# Reading a nanobody's interface with LexA

A positively charged arginine sits in a loop of the bacterial LexA repressor, beside a patch of aromatic and aliphatic side chains. Here a nanobody is varied against that mixed surface, each variant being built on and compared with the incumbent, the best design so far. Every structure and binding outcome is a computer prediction, and none is measured.

LexA target: MKSANLTPKQKKIFDFITSFYDKEGYAPSLAEIANKFKKSTTTIYQYVETLKEKGVLTKEDNTWRGISLSSGKSNIFLLGYIAAGEPIEAISNPESVDAPTSMLSGGGLHYALKVKGNSMVDEGIYDGDTVIIHRQETATNGQKVVALINGNEATLKKIYKEKSGFRLQPANSSIKPMFVKQLELRGAVVGIIRKDI

Starting nanobody: QVQLQESGGGLVQPGGSLRLSCAASGDTFIIIEIGWYRQSPGKQRELVATIWLDDKTEHVYSVKGRFTISRENAKNAWYLQMNSLKPEDTGVYYCHAWGRGFTTSWGQGTQVTVSS

Folding the sequences together gives this model.
Amino acid sequence: MKSANLTPKQKKIFDFITSFYDKEGYAPSLAEIANKFKKSTTTIYQYVETLKEKGVLTKEDNTWRGISLSSGKSNIFLLGYIAAGEPIEAISNPESVDAPTSMLSGGGLHYALKVKGNSMVDEGIYDGDTVIIHRQETATNGQKVVALINGNEATLKKIYKEKSGFRLQPANSSIKPMFVKQLELRGAVVGIIRKDI
Amino acid sequence: QVQLQESGGGLVQPGGSLRLSCAASGDTFIIIEIGWYRQSPGKQRELVATIWLDDKTEHVYSVKGRFTISRENAKNAWYLQMNSLKPEDTGVYYCHAWGRGFTTSWGQGTQVTVSS
């Protein structure tokens, strides 16, 4: 952590952000900070920008510092790991990832998952990829979706609606499709972030 | 497991307002998303608005500018402020929680009726 000359008010806000992160596992929103200090969100925005300029929050990488306000990147939650046909493995300390704002340009709410395994390899999604998901409850045939089955088992598959249910098709020819009568859609893949290609 | 309780429904004239409340109790799991859903007569349950842990919100087009989802952290409670109500807004309104690990919980529902 960089050492910086913070005014007393700046330090109080920085200490709150740090303490909140240590306790909750994610950064507070501007609204939460504003409520704590009985200030407007505009005032808090200015304090957070100053903290970023002083280097105690990153301008380009805000994972632990959670606040991404100005860089052409949007801060979204990384909610866990997803593998074919298995419950989501929750991240013990929730964190955020930055995604290009242009990847989220359709509006709405987004989140990220890290992929474990190879059920989508024929669609170019490999073990270790970060997939960006648009939260939605509908999909068209052939979309790559996150679906909950059997109450809480998340899967990442191509979805096809059929007369008596749904076919969840892996994009890996060595893995059988799943057929379910009911599912809950938790979103559709809108992007992939991959390191070290 | 999180338990959810809705309140604030009732009968209101067109153009009126209601505020629905959703209170969470029980489990200490982090709630990632609270959603308000409604089921209108003869229709399937539909999403109305959501609020996420970082206070990002989304409202469906038919209620934008009229409904506002919010939360009160001190009470572990969420609200749906419904203004300029129309007969088409009539239905049972449900609170839904999406927790860490994609666990989910539904409330029992509260009736909203908009009629003259």

Numbering runs sequentially along each chain and follows no antibody scheme. At the start, the binder's Glu33 in CDR1 forms a salt bridge with that arginine, the target's Arg135. CDR2 lies against the target's Phe77 and Leu109, while Trp98 and Phe102 in CDR3 reach the target's Leu79, Tyr111 and Arg186.

## L53F + T104S

What follows from a ring in CDR2 and one less methyl in CDR3? L53F + T104S is predicted to bind better and becomes the incumbent. Leu53 meets only the target's Phe77, whereas the broader Phe53 also covers Leu79 and Pro94. Thr104 grazes the target's Glu184 and Arg186, but Ser104 hydrogen-bonds to both. As the pose shifts, the binder's Phe102 gains a backbone hydrogen bond to Arg186 and its Ile32 leaves Leu79. Either change could account for the gain.

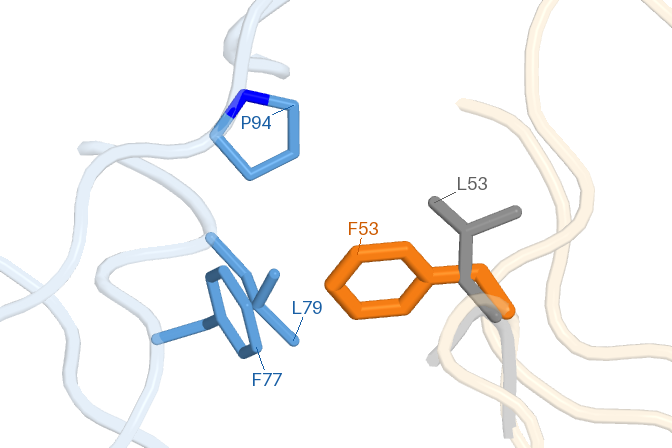
L53F beside the target's Phe77, Leu79 and Pro94, with the old side chain gray, the new one orange and target residues blue. Dashes in these pictures mark polar contacts in a single prediction; some don't hold up in repeat predictions, and the text doesn't count them.

## I30S + D54G + K56L

How does the binder fare with a smaller CDR1 residue and two fewer CDR2 charges? With I30S + D54G + K56L, computed binding goes up, and all three are carried forward. Ser30 gives up a faint touch on the target's Ile91, and Gly54 loses the aspartate's contact with Phe77. Position 56 moves from the target's Leu109 to Phe77, a ring that plausibly suits leucine better than a charged neighbor. In the shifted pose, the binder's Leu47 reaches Leu109 and Arg135, while its Trp52 trades Leu109 and Tyr111 for Ala90.

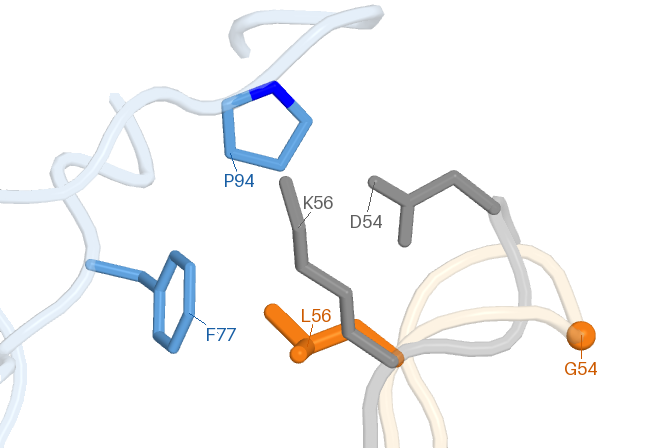
K56L and D54G near the target's Phe77 and Pro94.

## W52V + H96D

Can valine stand in for a CDR2 tryptophan while CDR3 takes on an acid? W52V + H96D scores far below the incumbent. Trp52 spreads over the target's Leu79, Ala90 and Pro94 and hydrogen-bonds to the backbone of Ile91. Valine has neither the reach nor a side-chain donor, and only skims Leu79 and Pro94. Asp96 loses histidine's slight contact with the target's Arg135. The missing indole seems the likelier cause.

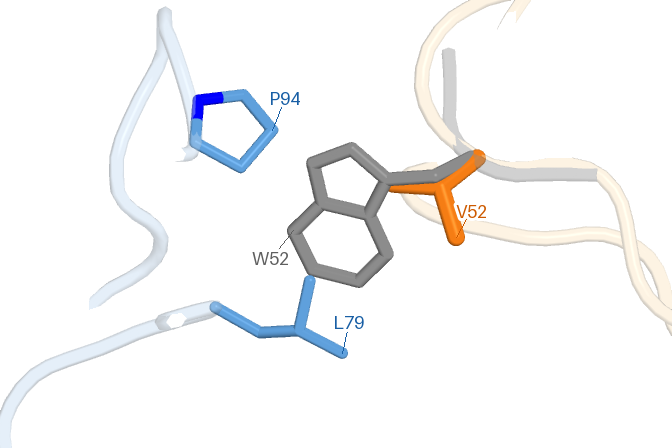
W52V beside the target's Leu79 and Pro94.

## H96Q + W98Y + T103N

What about three polar replacements in CDR3? H96Q + W98Y + T103N is expected to be a much weaker binder. In the incumbent, Trp98 rests against the target's Tyr111, Arg135 and Arg186, Thr103 meets Asn152, and His96 brushes Arg135. The variant cannot be placed reliably, so its contacts are unknown. A broad indole may suit those arginines better than a phenol does, but that is conjecture.

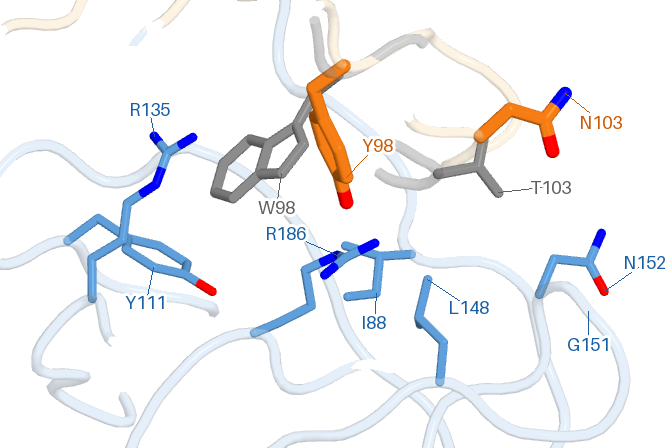
W98Y and T103N laid onto the incumbent's pose, near the target's Tyr111, Arg135, Asn152 and Arg186.

## F29S + D55G

Does it matter what occupies two positions with no steady hold on the target? With F29S + D55G, the modelled interaction gets stronger, making this the incumbent. Neither Ser29 in CDR1 nor Gly55 in CDR2 makes a lasting contact, so direct interactions do not explain the result. Nearby, the binder's Phe53 gains the target's Ile91 and its Leu56 gains Pro94. Perhaps the glycine lets CDR2 settle more closely.

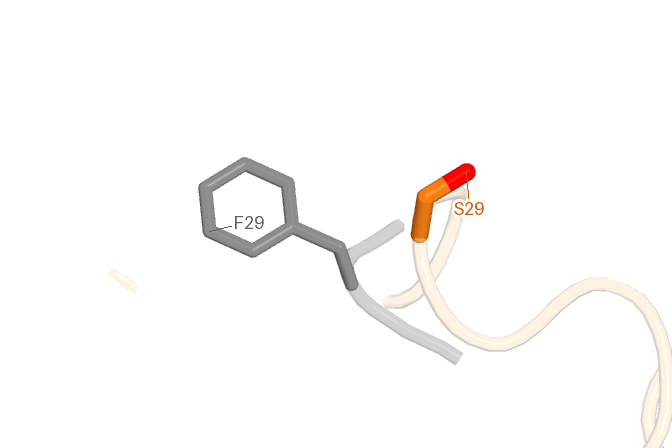
F29S, with no target residue close enough to draw.

## F53Q + F102L

What happens when two phenylalanines become an amide and a branched chain? F53Q + F102L is predicted to bind far worse. Phe53 now lies along the target's Ala90, Ile91 and Ser92, of which Gln53 retains only Ser92. Phe102 nestles among the target's Leu79, Ile88, Ala90 and Leu113, while Leu102 keeps just Ile88 and the backbone bond to Arg186. The pose shifts too. Leucine probably underfills this hydrophobic pocket, though the glutamine may share the cost.

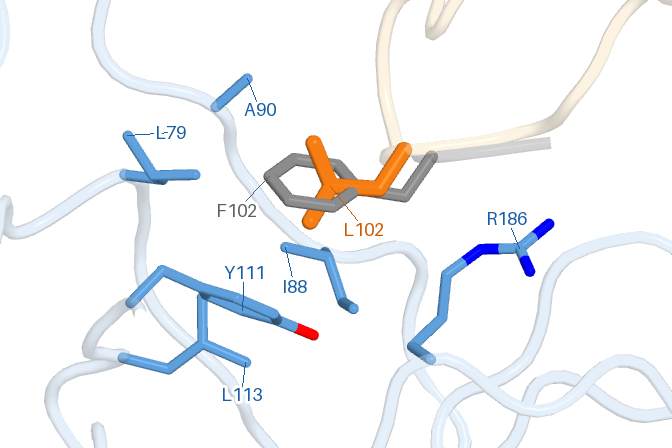
F102L among the target's Leu79, Ile88, Ala90, Tyr111, Leu113 and Arg186.

## F53V + S104D

How does a smaller residue at 53 combine with an acid at 104? F53V + S104D leaves computed binding about level, and the incumbent stays. Val53 retains only a slight touch on the target's Ser92. Asp104 turns serine's hydrogen bond with the target's Arg186 into a salt bridge, but also sits near the like-charged Glu184. Gains and losses may cancel, or the ring at 53 may contribute less than its contacts suggest.

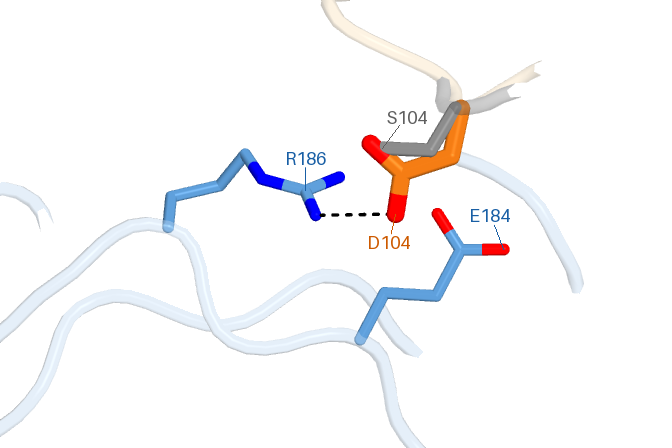
S104D beside the target's Glu184 and Arg186.

## T50V + F53G + L56I

Suppose CDR2 gains two branched hydrophobic residues and a glycine: what then? T50V + F53G + L56I scores below the incumbent. Val50 firms up threonine's marginal contact with the target's Leu109, but Gly53 has no side chain to offer the Ala90 to Ser92 stretch. Ile56 keeps the target's Phe77 and loses Pro94. The pose shifts, drawing the binder's Trp52 off Ala90, and these losses appear to outweigh the gain.

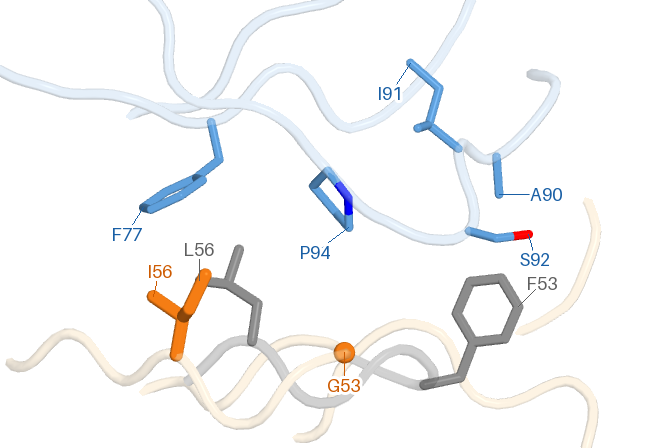
L56I and F53G near the target's Phe77, Ala90, Ile91, Ser92 and Pro94.

## F53Y + E58S + F102P

What do tyrosine and serine in CDR2 achieve alongside proline in CDR3? For F53Y + E58S + F102P, computed binding drops sharply. Tyr53 loses the target's Ala90 but hydrogen-bonds to the Ser92 backbone, and Ser58 keeps Leu109 while losing Phe77. Pro102 leaves the pocket and the Arg186 bond behind, merely grazing the target's Gly151 and Asn152. In the shifted pose, the binder's Trp98 loses Tyr111 and Arg135. New framework hydrogen bonds to the target's Asp22 apparently cannot make up for the disruption of CDR3.

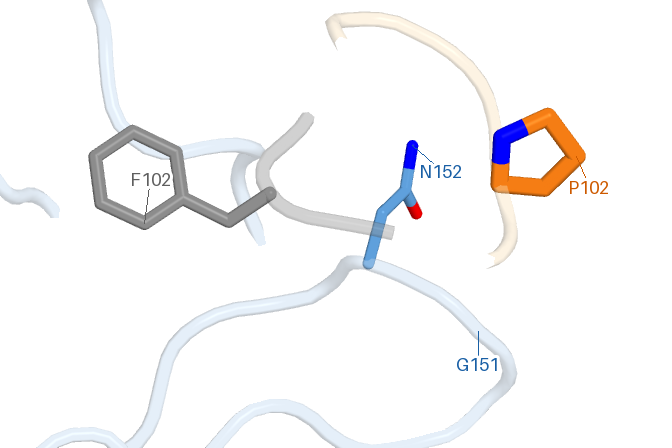
F102P near the target's Gly151 and Asn152.

## T50F + L56Y

How does the site respond to two more rings in CDR2? T50F + L56Y is expected to be a weaker binder. Phe50 presses against the target's Leu109, which threonine hardly reaches, and Tyr56 holds Phe77 but loses Pro94. The binder's Glu58 and Val60 also lose the target's Leu109 and Gly108, respectively. The added bulk may displace existing contacts as it makes its own.

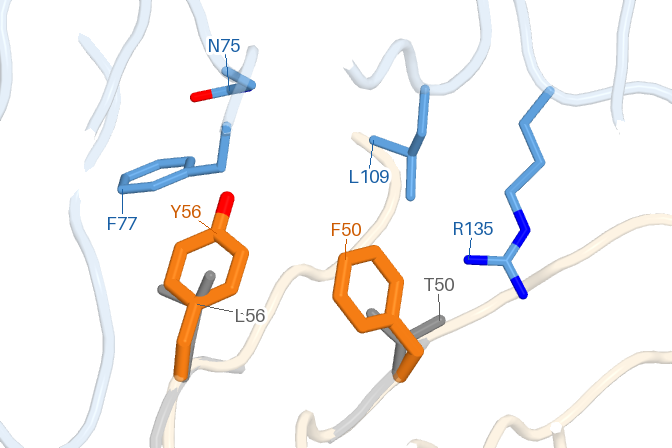
L56Y and T50F near the target's Asn75, Phe77, Leu109 and Arg135.

## F53V + L56P + S104R

What comes of valine and proline in CDR2 with a positive charge in CDR3? The modelled interaction gets much weaker with F53V + L56P + S104R, and the binder adopts a different pose. Val53 has no stable contact, and Pro56 only brushes the target's Pro94. Arg104 replaces serine's hydrogen bond with a salt bridge to the target's Glu137, yet lies close to Arg135 and Arg186. Repulsion and lost CDR2 packing could both contribute.

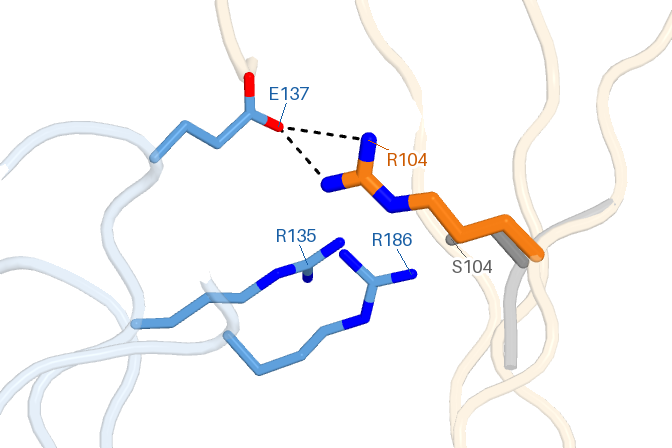
S104R near the target's Arg135, Glu137 and Arg186.

## T28D + G54N + L56S

How do polar side chains fare across CDR1 and CDR2? T28D + G54N + L56S is predicted to bind much worse. Position 28 stays clear of the target, and Asn54 swaps glycine's faint contacts with the target's Ser92 and Asn93 for one with Pro94. Ser56 reaches the target's Phe77 but no longer spans to Pro94. The pose shifts, and the binder's Trp52 loses Ala90 and its bond to Ile91, suggesting that CDR2 is unseated.

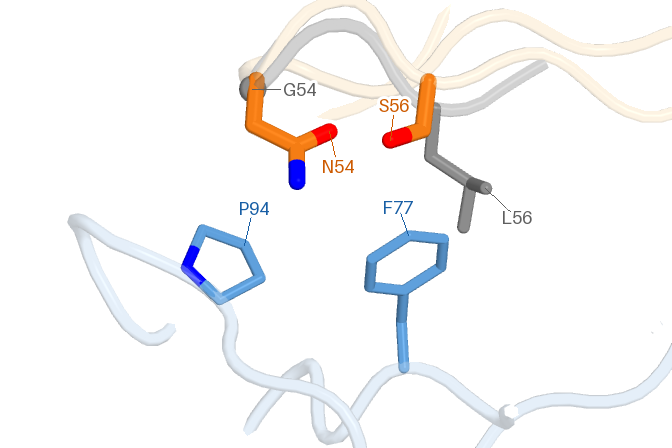
L56S and G54N beside the target's Phe77 and Pro94.

## L56S + S104T

And if serine at 56 is paired with threonine at 104? L56S + S104T lands well below the incumbent in predicted binding. Ser56 scarcely reaches the target's Phe77 and misses Pro94, while Thr104 preserves the hydrogen bond to Arg186. At the target's Glu137, a hydrogen bond from the binder's Tyr37 replaces the salt bridge from its Arg45. The lost leucine is the more visible defect, though threonine is not cleared.

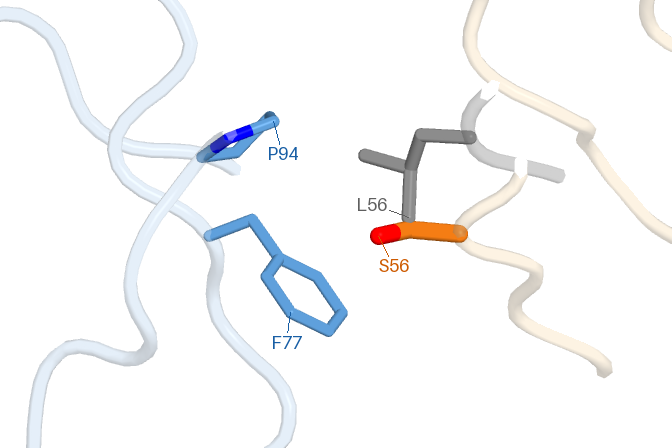
L56S beside the target's Phe77 and Pro94.

## E33D + L56S + E58D

What if two acids are shortened along with position 56? Computed binding falls steeply with E33D + L56S + E58D. Asp33 maintains the salt bridge to the target's Arg135. However, the pose shifts and neither Ser56 nor Asp58 holds the target, where Leu56 covers Phe77 and Pro94 and Glu58 lies against Phe77 and Leu109. Glutamate's extra methylene may supply useful packing at 58.

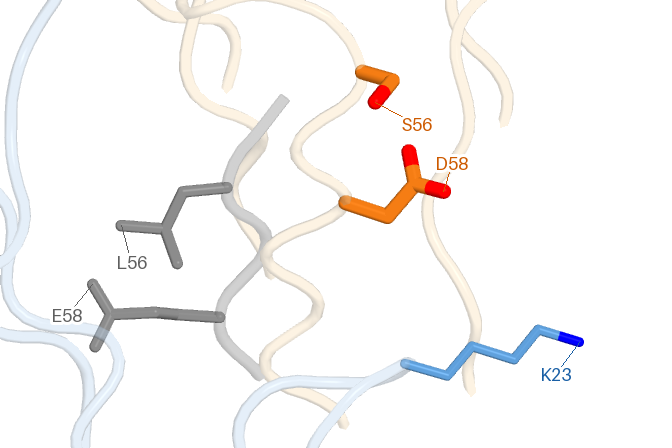
E58D and L56S, with the target's Lys23 drawn.

## L56V + W98G

What is the effect of valine at 56 and glycine at 98? L56V + W98G is expected to be a far weaker binder. Val56 keeps the target's Phe77 without reaching Pro94. Gly98 surrenders all of the indole's contacts with the target's Tyr111, Arg135 and Arg186, and the binder's Thr103 slips off Asn152. Removing the tryptophan looks like the larger cost, although it is not tested alone.

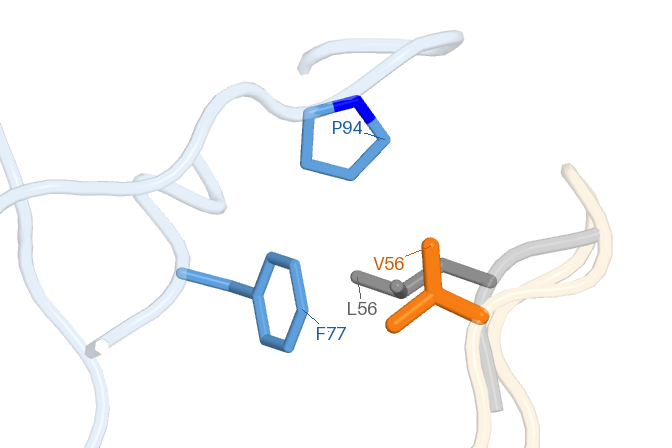
L56V beside the target's Phe77 and Pro94.

## G101F + F102Y

How do an extra ring and a hydroxyl play out in CDR3? With G101F + F102Y, the modelled interaction weakens greatly. Phe101 leans on the target's Pro87, which glycine only grazes. Tyr102 keeps most of the pocket contacts and hydrogen-bonds to the target's Leu79 backbone, but loses Leu113. The contacts do not readily explain so large a drop. Burying a hydroxyl may be costly, or the loop may need glycine's flexibility.

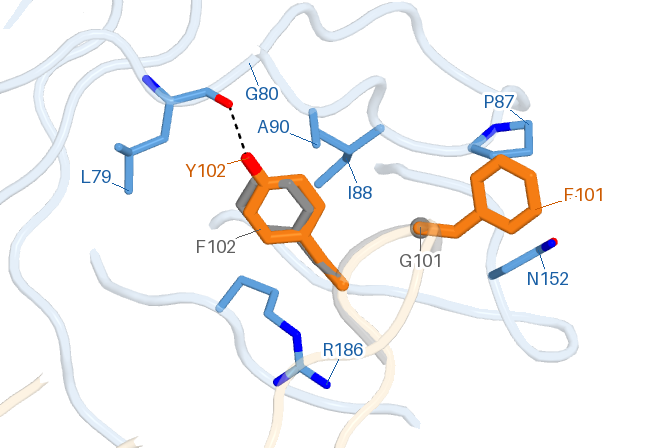
G101F and F102Y near the target's Leu79, Pro87, Ile88, Ala90 and Arg186.

## G54D + S104T

What happens when two starting residues return in their new surroundings? G54D + S104T scores far below the incumbent and takes a different pose. Asp54 lies against the target's Phe77, away from Ser92 and Asn93, which glycine brushes. Thr104 forms no hydrogen bond and only skims the target's Glu184 and Arg186. Since threonine keeps that bond in another variant, the aspartate may drive the rearrangement.

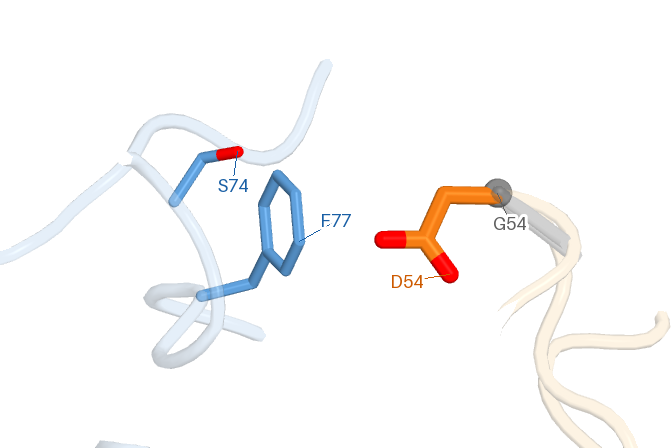
G54D near the target's Ser74 and Phe77.

## The resulting design

The best design is the variant that adds F29S + D55G, and it carries F29S + I30S + L53F + D54G + D55G + K56L + T104S in all. It is predicted to bind far better than the starting nanobody, with a confidently modelled interface.

Final nanobody: QVQLQESGGGLVQPGGSLRLSCAASGDTSSIIEIGWYRQSPGKQRELVATIWFGGLTEHVYSVKGRFTISRENAKNAWYLQMNSLKPEDTGVYYCHAWGRGFTSSWGQGTQVTVSS

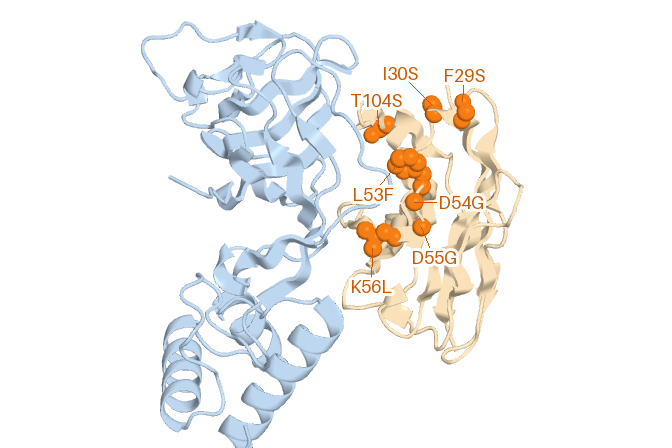
The whole final complex, with the target pale blue, the binder pale orange and side chains that differ from the start as orange spheres.

## What LexA wants from a binder

Every variant combines changes, so preferences at single positions are inferences. The predictions favor three aromatic anchors on the binder: Phe102 in the pocket of the target's Leu79, Ile88, Ala90 and Leu113, Trp98 against Tyr111 and the two arginines, and Trp52 across Leu79, Ala90 and Pro94 with a hydrogen bond to the Ile91 backbone.

In CDR2, they favor leucine at 56, spanning the target's Phe77 and Pro94, with glycines at 54 and 55 and a full-length glutamate at 58. Phenylalanine fits at 53, though valine is tolerated in one pairing. Around this core, the binder's Glu33 and Arg45 pair with the target's Arg135 and Glu137, and a small polar residue at 104, serine or perhaps aspartate, engages Arg186.

The predictions argue against shrinking the three anchors, replacing Leu56, crowding positions 50, 101 and 102, restoring the acid at 54, or placing a positive charge at 104 beside the target's arginines.